The starting design is a 122-residue nanobody that has no reliably predicted position on its target, a DUF2383 domain-containing protein from Bacillota. All structures and binding outcomes here come from computation, not from an assay.

Target: MISYAEQELLETIVKNTSRSLQDIYTVLGKVYDDELALDLNIQAAGYSGIKEKAANCLFETGNVPPLLGVMERAKRWGMLQAKTALNVNTGYMANMLAKEERLRRSDMQKATQKLEICGKESETIAQEFLNLEEKNIRILQNYCRKKEKKSAKNG

Starting nanobody: DVQLVESGGGSVQAGGSLRLSCAASGRITSDASFAWFRQAPGKEREFVVAIDRESRITSYADSVKGRFTISVDNAKDTVYLQMNSLKPEDTAVYYCAARVYEPDEDEWYLYWGLGTQVTVSS

Predicted structure:
Amino acid sequence: MISYAEQELLETIVKNTSRSLQDIYTVLGKVYDDELALDLNIQAAGYSGIKEKAANCLFETGNVPPLLGVMERAKRWGMLQAKTALNVNTGYMANMLAKEERLRRSDMQKATQKLEICGKESETIAQEFLNLEEKNIRILQNYCRKKEKKSAKNG
Amino acid sequence: DVQLVESGGGSVQAGGSLRLSCAASGRITSDASFAWFRQAPGKEREFVVAIDRESRITSYADSVKGRFTISVDNAKDTVYLQMNSLKPEDTAVYYCAARVYEPDEDEWYLYWGLGTQVTVSS
Repeated sequence: MISYAEQELLETIVKNTSRSLQDIYTVLGKVYDDELALDLNIQAAGYSGIKEKAANCLFETGNVPPLLGVMERAKRWGMLQAKTALNVNTGYMANMLAKEERLRRSDMQKATQKLEICGKESETIAQEFLNLEEKNIRILQNYCRKKEKKSAKNG
Repeated sequence: DVQLVESGGGSVQAGGSLRLSCAASGRITSDASFAWFRQAPGKEREFVVAIDRESRITSYADSVKGRFTISVDNAKDTVYLQMNSLKPEDTAVYYCAARVYEPDEDEWYLYWGLGTQVTVSS
């Protein structure tokens, strides 16, 4: 048995991980850098795992995990295709994905603050998502920062 | 500075089982992620499974769910892939990969093993 606040938090986790997965899979076919492609696959695995945990908690309490609407999925797909129509540079694509993940991190932070859930599994899963986001965003940012650091160290 | 060494590959009949090992050496922090990838002849490398060492969150490719199990022995810094109900389409070179934080450079690095061959006969 879970509260409405816990249910709302779990649903937010499922939606945000679904958005992360969609973004990765939409652009993965345009990624030519082997390391970025492998990182995106590892990151997708992480989001998939968190999504499964949150969805299972919803199932076990008699709730149906949410799906992203068809309109939202189409808009996200179209936005990402447009942003990558003329630029498939590795640093650009990594930064674009990092920007989207920063928005999802902020959304999750607000949700945990608004709902004030303490000591529940839903909060633990939300914190796992935030920890994963810190790691994943940093890895994506490194694709731009590596070039800048490399240049500086060579000076 | 991190090295990954796979072992446990070999030949098996369809329906059989194999257990792959990936021994990691060097400085590996508790927040490292480990993954298995595979590459069949003439195909692109594909994701098989990943585990986050700290949270133990796992995720499997749809093609291996229910048949493959990843696990970690933190005392030995070793990652395992138990492969059951093997099919000919599982034939590939299997690679261990790790994303590891390097504190001296404040960077996350991706490390690859050399791969181990798995062959499943019909």

Residues are numbered sequentially along each chain, not by an antibody scheme. Mutations are always in the binder.

## Step 1: R99Y and D106G

The R99Y/D106G variant is predicted to bind the target worse than the start. Both mutations remove a charge from CDR3, but neither design settles into a clear pose, so contacts cannot explain the drop.

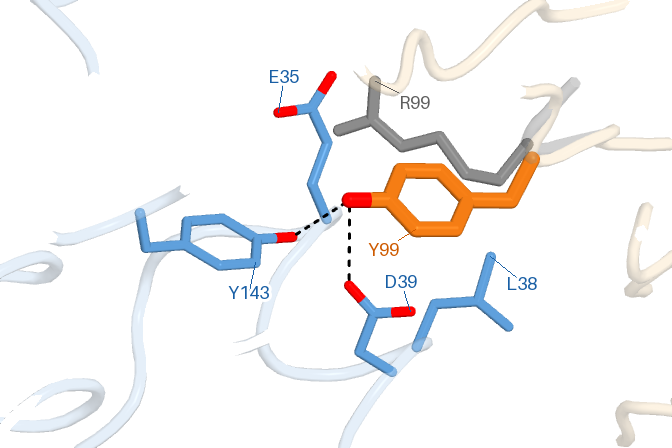
R99Y near target E35, L38, D39 and Y143, with the old binder overlaid on the new pose (old side chain gray, new orange, target blue). Here and below, any dashes link polar atoms that lie close in one sampled model; the discussion ignores those that don't recur across predictions.

## Step 2: S33D and A35R

Versus the starting design, S33D with A35R is expected to bind worse. Small CDR1 side chains become charged ones, and the pose remains too uncertain to interpret. The start is kept.

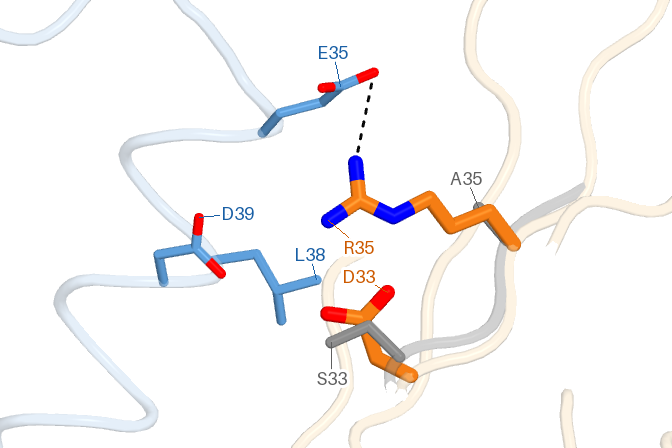
A35R and S33D near target E35, L38 and D39, with the old binder overlaid on the new pose.

## Step 3: S59Q and E107F

The S59Q/E107F variant binds far better in the prediction, and a defined pose appears. In CDR2, Q59 hydrogen-bonds to target Y25 and rests against target N41 and A45. In CDR3, F107 lies against target R145, whose long side chain can support an aromatic ring. Either mutation may drive the gain, and both carry forward.

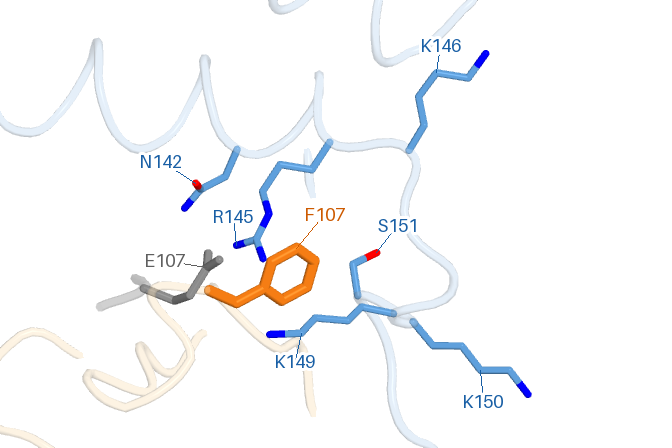
E107F with target N142, R145, K146 and K149.

## Step 4: I57V

Following I57V, the modelled complex is more stable, and the mutation is kept. In CDR2, I57 touches target A45 and G46, and V57 retains the A45 contact. No new contact explains the gain, though the shorter side chain may fit more easily against these small helix residues.

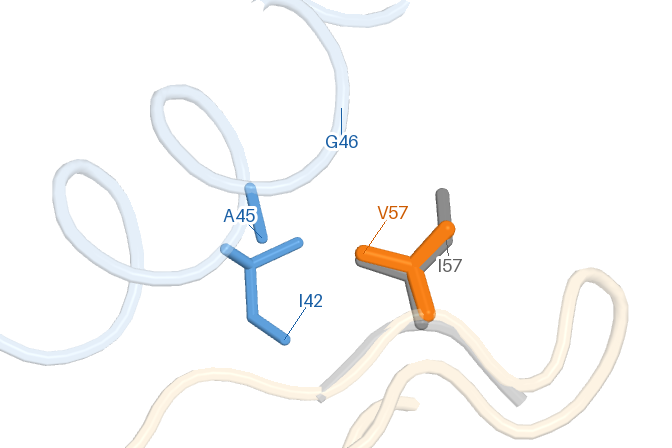
I57V with target I42, A45 and G46.

## Step 5: D31N and A97Q

D31N with A97Q sharply reduces predicted affinity, and the pose becomes uncertain. Beforehand, D31 in CDR1 makes a backbone hydrogen bond to target K135, and A97 in CDR3 grazes target L38. Asparagine could keep a backbone bond, so crowding by glutamine or the lost negative charge are likelier causes.

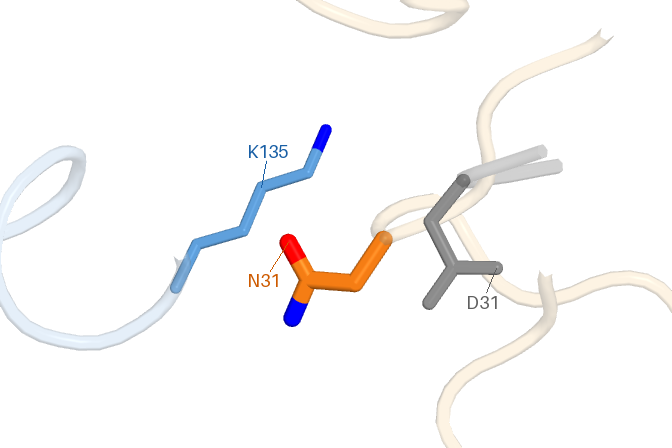
D31N with target K135.

## Step 6: E105R and F107Y

With E105R and F107Y, the computed complex is about as stable as before, and neither is kept. E105 in CDR3 has no lasting partner, whereas R105 forms a salt bridge with target E148 and a backbone hydrogen bond to target K147. F107 contacts target N142, R145 and K146, while Y107 contacts N142 and K147. Gains and losses may cancel.

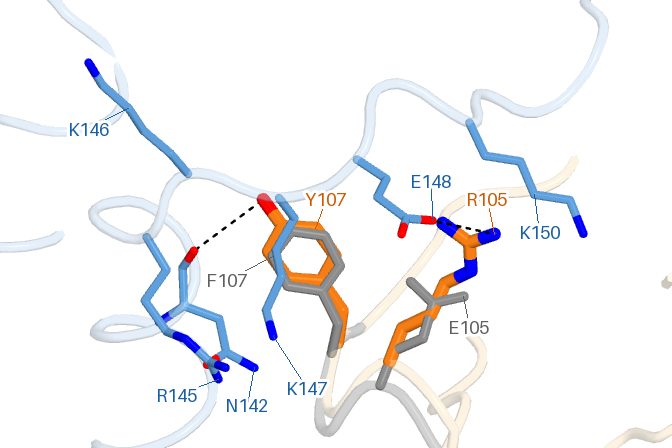
F107Y and E105R with target N142, R145, K146, K147 and E148.

## Step 7: Y101F and W108Y

The Y101F/W108Y variant is expected to bind the target worse. Without its hydroxyl, CDR3 residue 101 only leans on target R138 instead of hydrogen-bonding to it. Y108 keeps the tryptophan's contacts with target K135 and I139 but loses both packing and a backbone hydrogen bond at target N142. Binder R99 also stops packing against target L38 and D39.

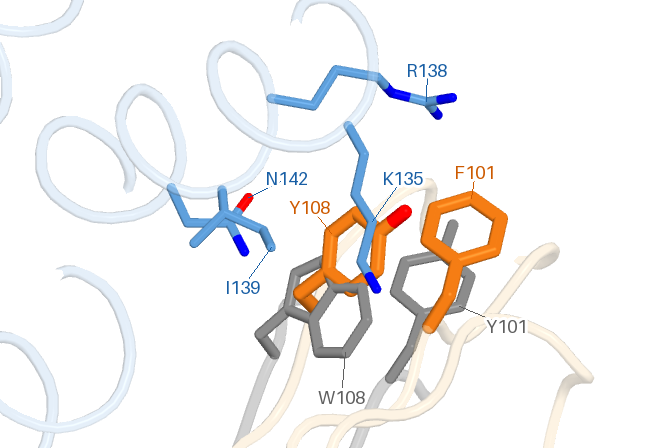
W108Y and Y101F with target K135, R138, I139 and N142.

## Step 8: S33L and F107E

Versus the best design so far, S33L with F107E is predicted to bind equally well, so neither is adopted. L33 sits against target L38 and I42, which serine only brushes. E107 gives up target N142 and K146 but forms a salt bridge with target R145, and binder A50 loses target I42. The added hydrophobic contact may offset the missing ring.

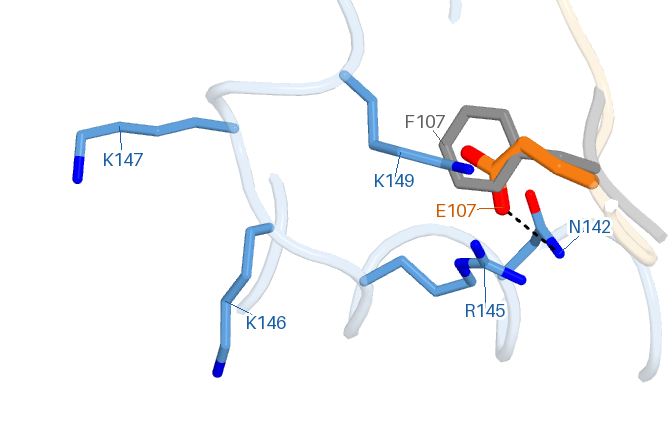
F107E with target N142, R145 and K146.

## Step 9: A97G and R99D

The A97G/R99D variant binds far worse in the model and has no dependable pose. R99 in CDR3 forms salt bridges with target E35 and D39, hydrogen-bonds to target Y143 and lies against target L38. Aspartate would bring negative charge to this acidic patch. Glycine also removes A97's light contact with L38 and may loosen the loop.

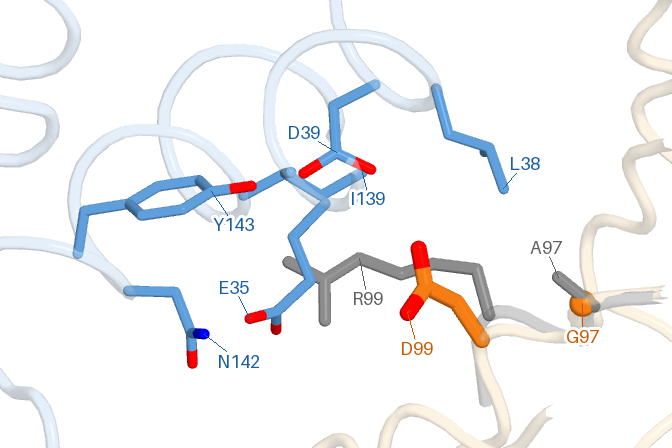
R99D and A97G, overlaid on the earlier pose, with target E35, L38, D39 and Y143.

## Step 10: Q59S and F107E

Following Q59S and F107E, the predicted complex is far less stable. S59 retains target A45 but loses target Y25 and N41, and E107 holds only a salt bridge to target R145. The pose shifts, and binder F37 and D52 lose their packing on target D34 and I42, respectively. Undoing step 3 is thus costly, though step 8 shows that E107 can be tolerated in other company.

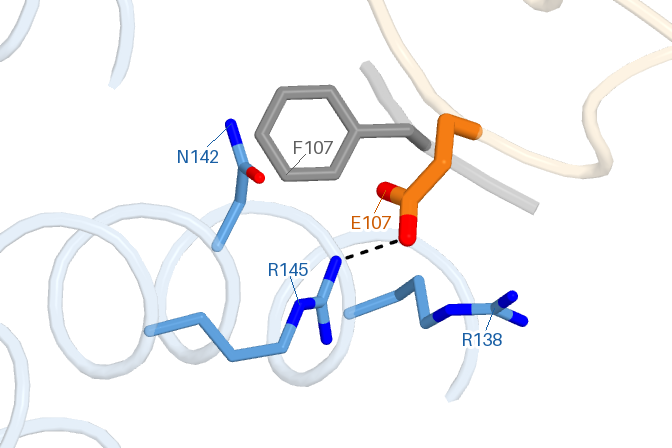
F107E with target R138, N142 and R145, with the old binder overlaid on the new pose.

## Step 11: R99L

R99L alone greatly reduces predicted affinity and leaves the pose unresolved. Leucine offers hydrophobic bulk, but cannot replace arginine's salt bridges to target E35 and D39 or its hydrogen bond to target Y143. These polar interactions appear to anchor CDR3.

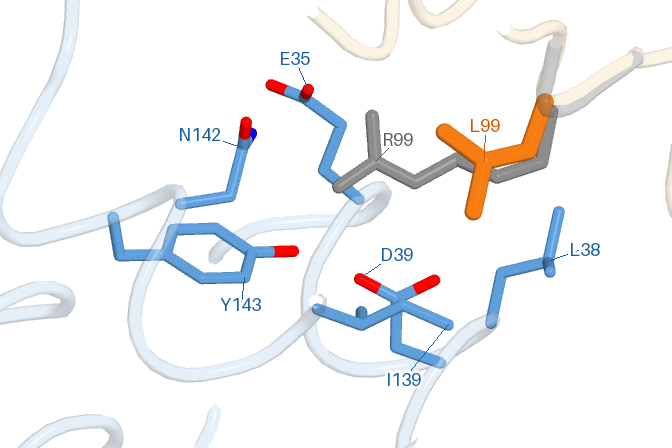
R99L, overlaid on the earlier pose, with target E35, L38, D39 and Y143.

## Step 12: D52I and F107I

Owing to D52I and F107I, the modelled complex weakens greatly. I52 in CDR2 still touches target I42 but cannot keep aspartate's salt bridge with target K135. I107 reaches target N142 but not R145 or K146, and binder R99 loses its salt bridge to target E35. The cost cannot be assigned to either mutation alone.

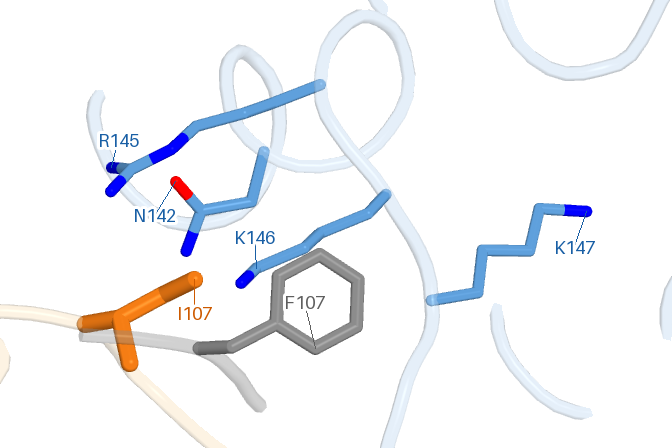
F107I with target N142, R145 and K146.

## Step 13: Q59A and D106Q

The Q59A/D106Q variant is predicted to bind the target better, and it becomes the best design so far. A59 gives up target Y25 and A45 and sits against target N41 and I42. Q106 keeps the backbone hydrogen bond to target R145 but loses aspartate's salt bridge with target R138, and binder Y101 loses its hydrogen bond to R138. These polar contacts appear dispensable. A closer fit of alanine against the helix might explain the gain, but the mutations are not separated.

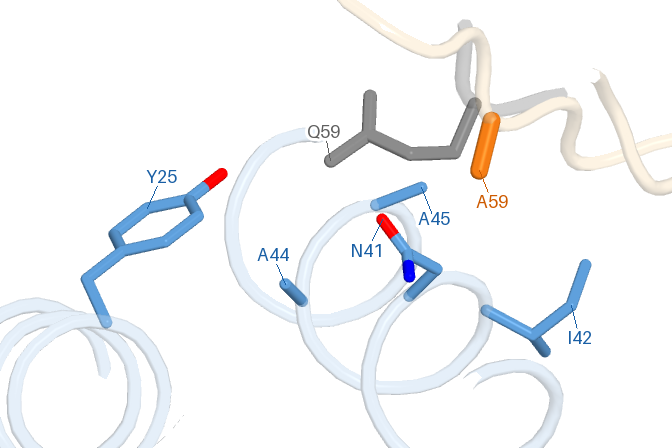
Q59A with target Y25, N41, I42 and A45.

## Step 14: S33G

Versus the best design so far, S33G is computed to bind far worse. Serine lightly touches target L38 and I42, glycine grazes only I42, and binder L110 loses target D34. These small changes hardly explain so large a drop. Glycine may make CDR1 too flexible.

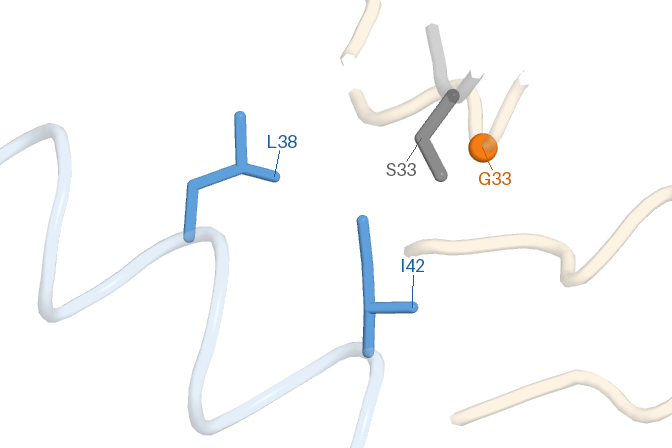
S33G with target L38 and I42.

## Step 15: S55R and Q106D

The S55R/Q106D variant binds worse in the prediction. S55 in CDR2 has no regular partner, while R55 reaches target L132 and K135, putting like charges close together. D106 adds a salt bridge with target R145, but binder Y109 and L110 lose target K153 and D34, respectively. Repulsion from K135 may outweigh the new contacts.

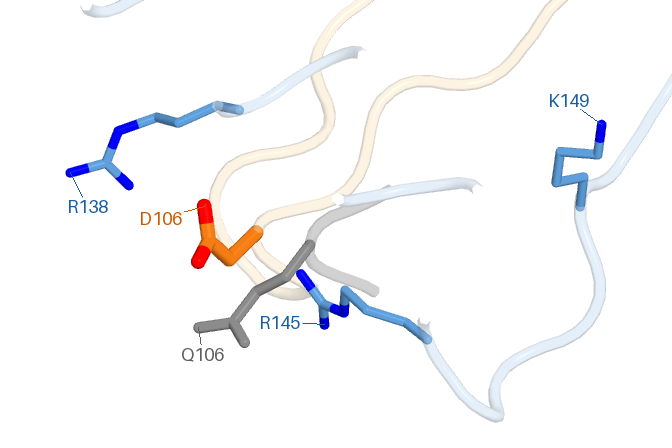
Q106D with target R138, R145 and K149.

## Step 16: S55R and A59S

Following S55R and A59S, the computed complex is less stable. R55 hydrogen-bonds to the backbone of target N131 but again sits near target K135. S59 gains hydrogen bonds to target N41 and loses target I42. Binder Y109 and L110 lose the same contacts as in step 15, and R99 loses its bond to target Y143. R55 is the shared suspect, although it is never tried alone.

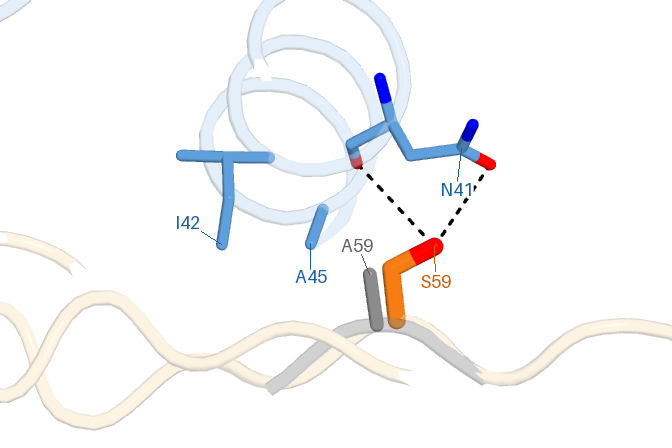
A59S with target N41, I42 and A45.

## Step 17: W108Y

W108Y by itself reduces predicted affinity. Tryptophan spans target K135, I139 and N142 and makes a backbone hydrogen bond to N142, while tyrosine only rests against N142. Binder R99 also loses its salt bridge to target E35, and Y109 loses target K153. As in step 7, the smaller ring seems to hold CDR3 less firmly.

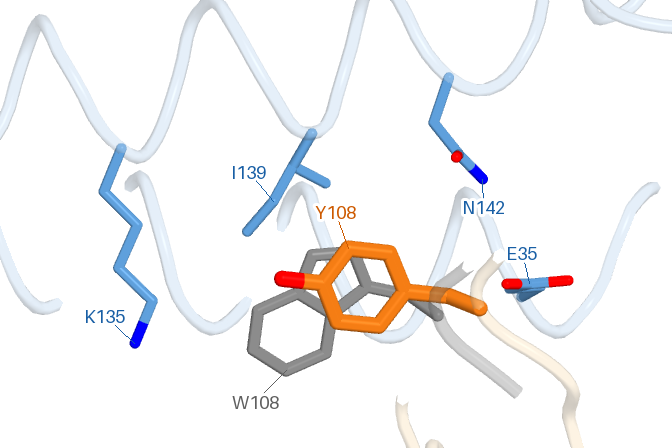
W108Y with target E35, K135, I139 and N142.

## Step 18: R99I and E105Q

Owing to R99I and E105Q, the predicted complex weakens sharply and its pose becomes unreliable. Isoleucine cannot pair with target E35 and D39 as arginine does, and glutamine cannot make the salt bridge that E105 forms with target K153 in the best design so far. Given step 11, losing R99 is probably enough to explain the result.

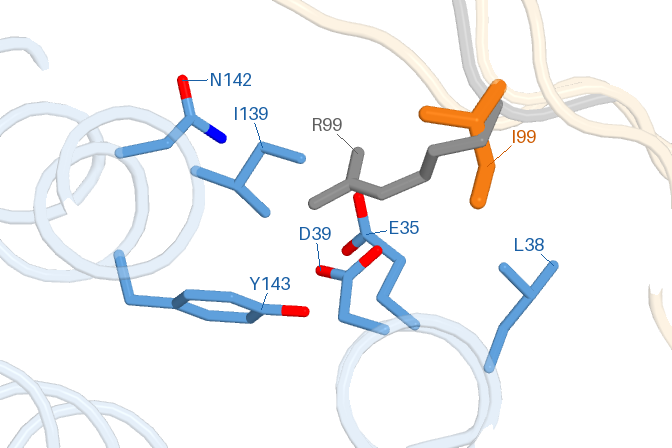
R99I, overlaid on the earlier pose, with target E35, D39 and Y143.

## The final design and what the target wants

The best design overall comes from step 13 and differs from the start by I57V, S59A, D106Q and E107F. It has a confidently modelled interface and is predicted to bind far better than the start.

Final nanobody: DVQLVESGGGSVQAGGSLRLSCAASGRITSDASFAWFRQAPGKEREFVVAIDRESRVTAYADSVKGRFTISVDNAKDTVYLQMNSLKPEDTAVYYCAARVYEPDEQFWYLYWGLGTQVTVSS

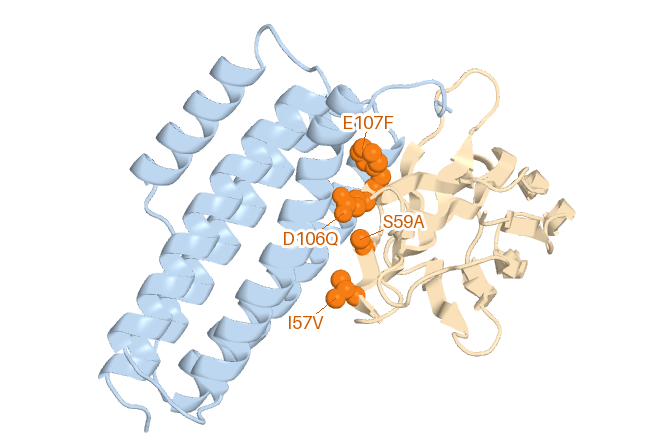
The whole final complex, with the target pale blue, the binder pale orange and side chains that differ from the start as orange spheres.

The predictions favor a binder that covers two helical stretches of the target, D34 to G46 and K135 to K149. CDR3 carries much of this interface. It needs arginine at 99 to meet target E35, D39 and Y143, and does best with tryptophan at 108 across target K135, I139 and N142. Phenylalanine at 107 suits the surface from target N142 to K149, though tyrosine and glutamate are each tolerated alongside another mutation.

In CDR2, the predictions favor compact nonpolar side chains, V57 and A59, against target N41, I42, A45 and G46, with D52 paired to target K135. The framework contributes too: binder F37 and F47 cover target L38, while binder R45 and W112 meet target D34.

The changes to avoid are replacing R99, shrinking W108, putting glycine at 33 and, less certainly, placing a positive charge at 55 beside target K135. Extra hydrogen bonds and salt bridges do not by themselves improve predicted binding, especially when established CDR3 contacts are lost along the way.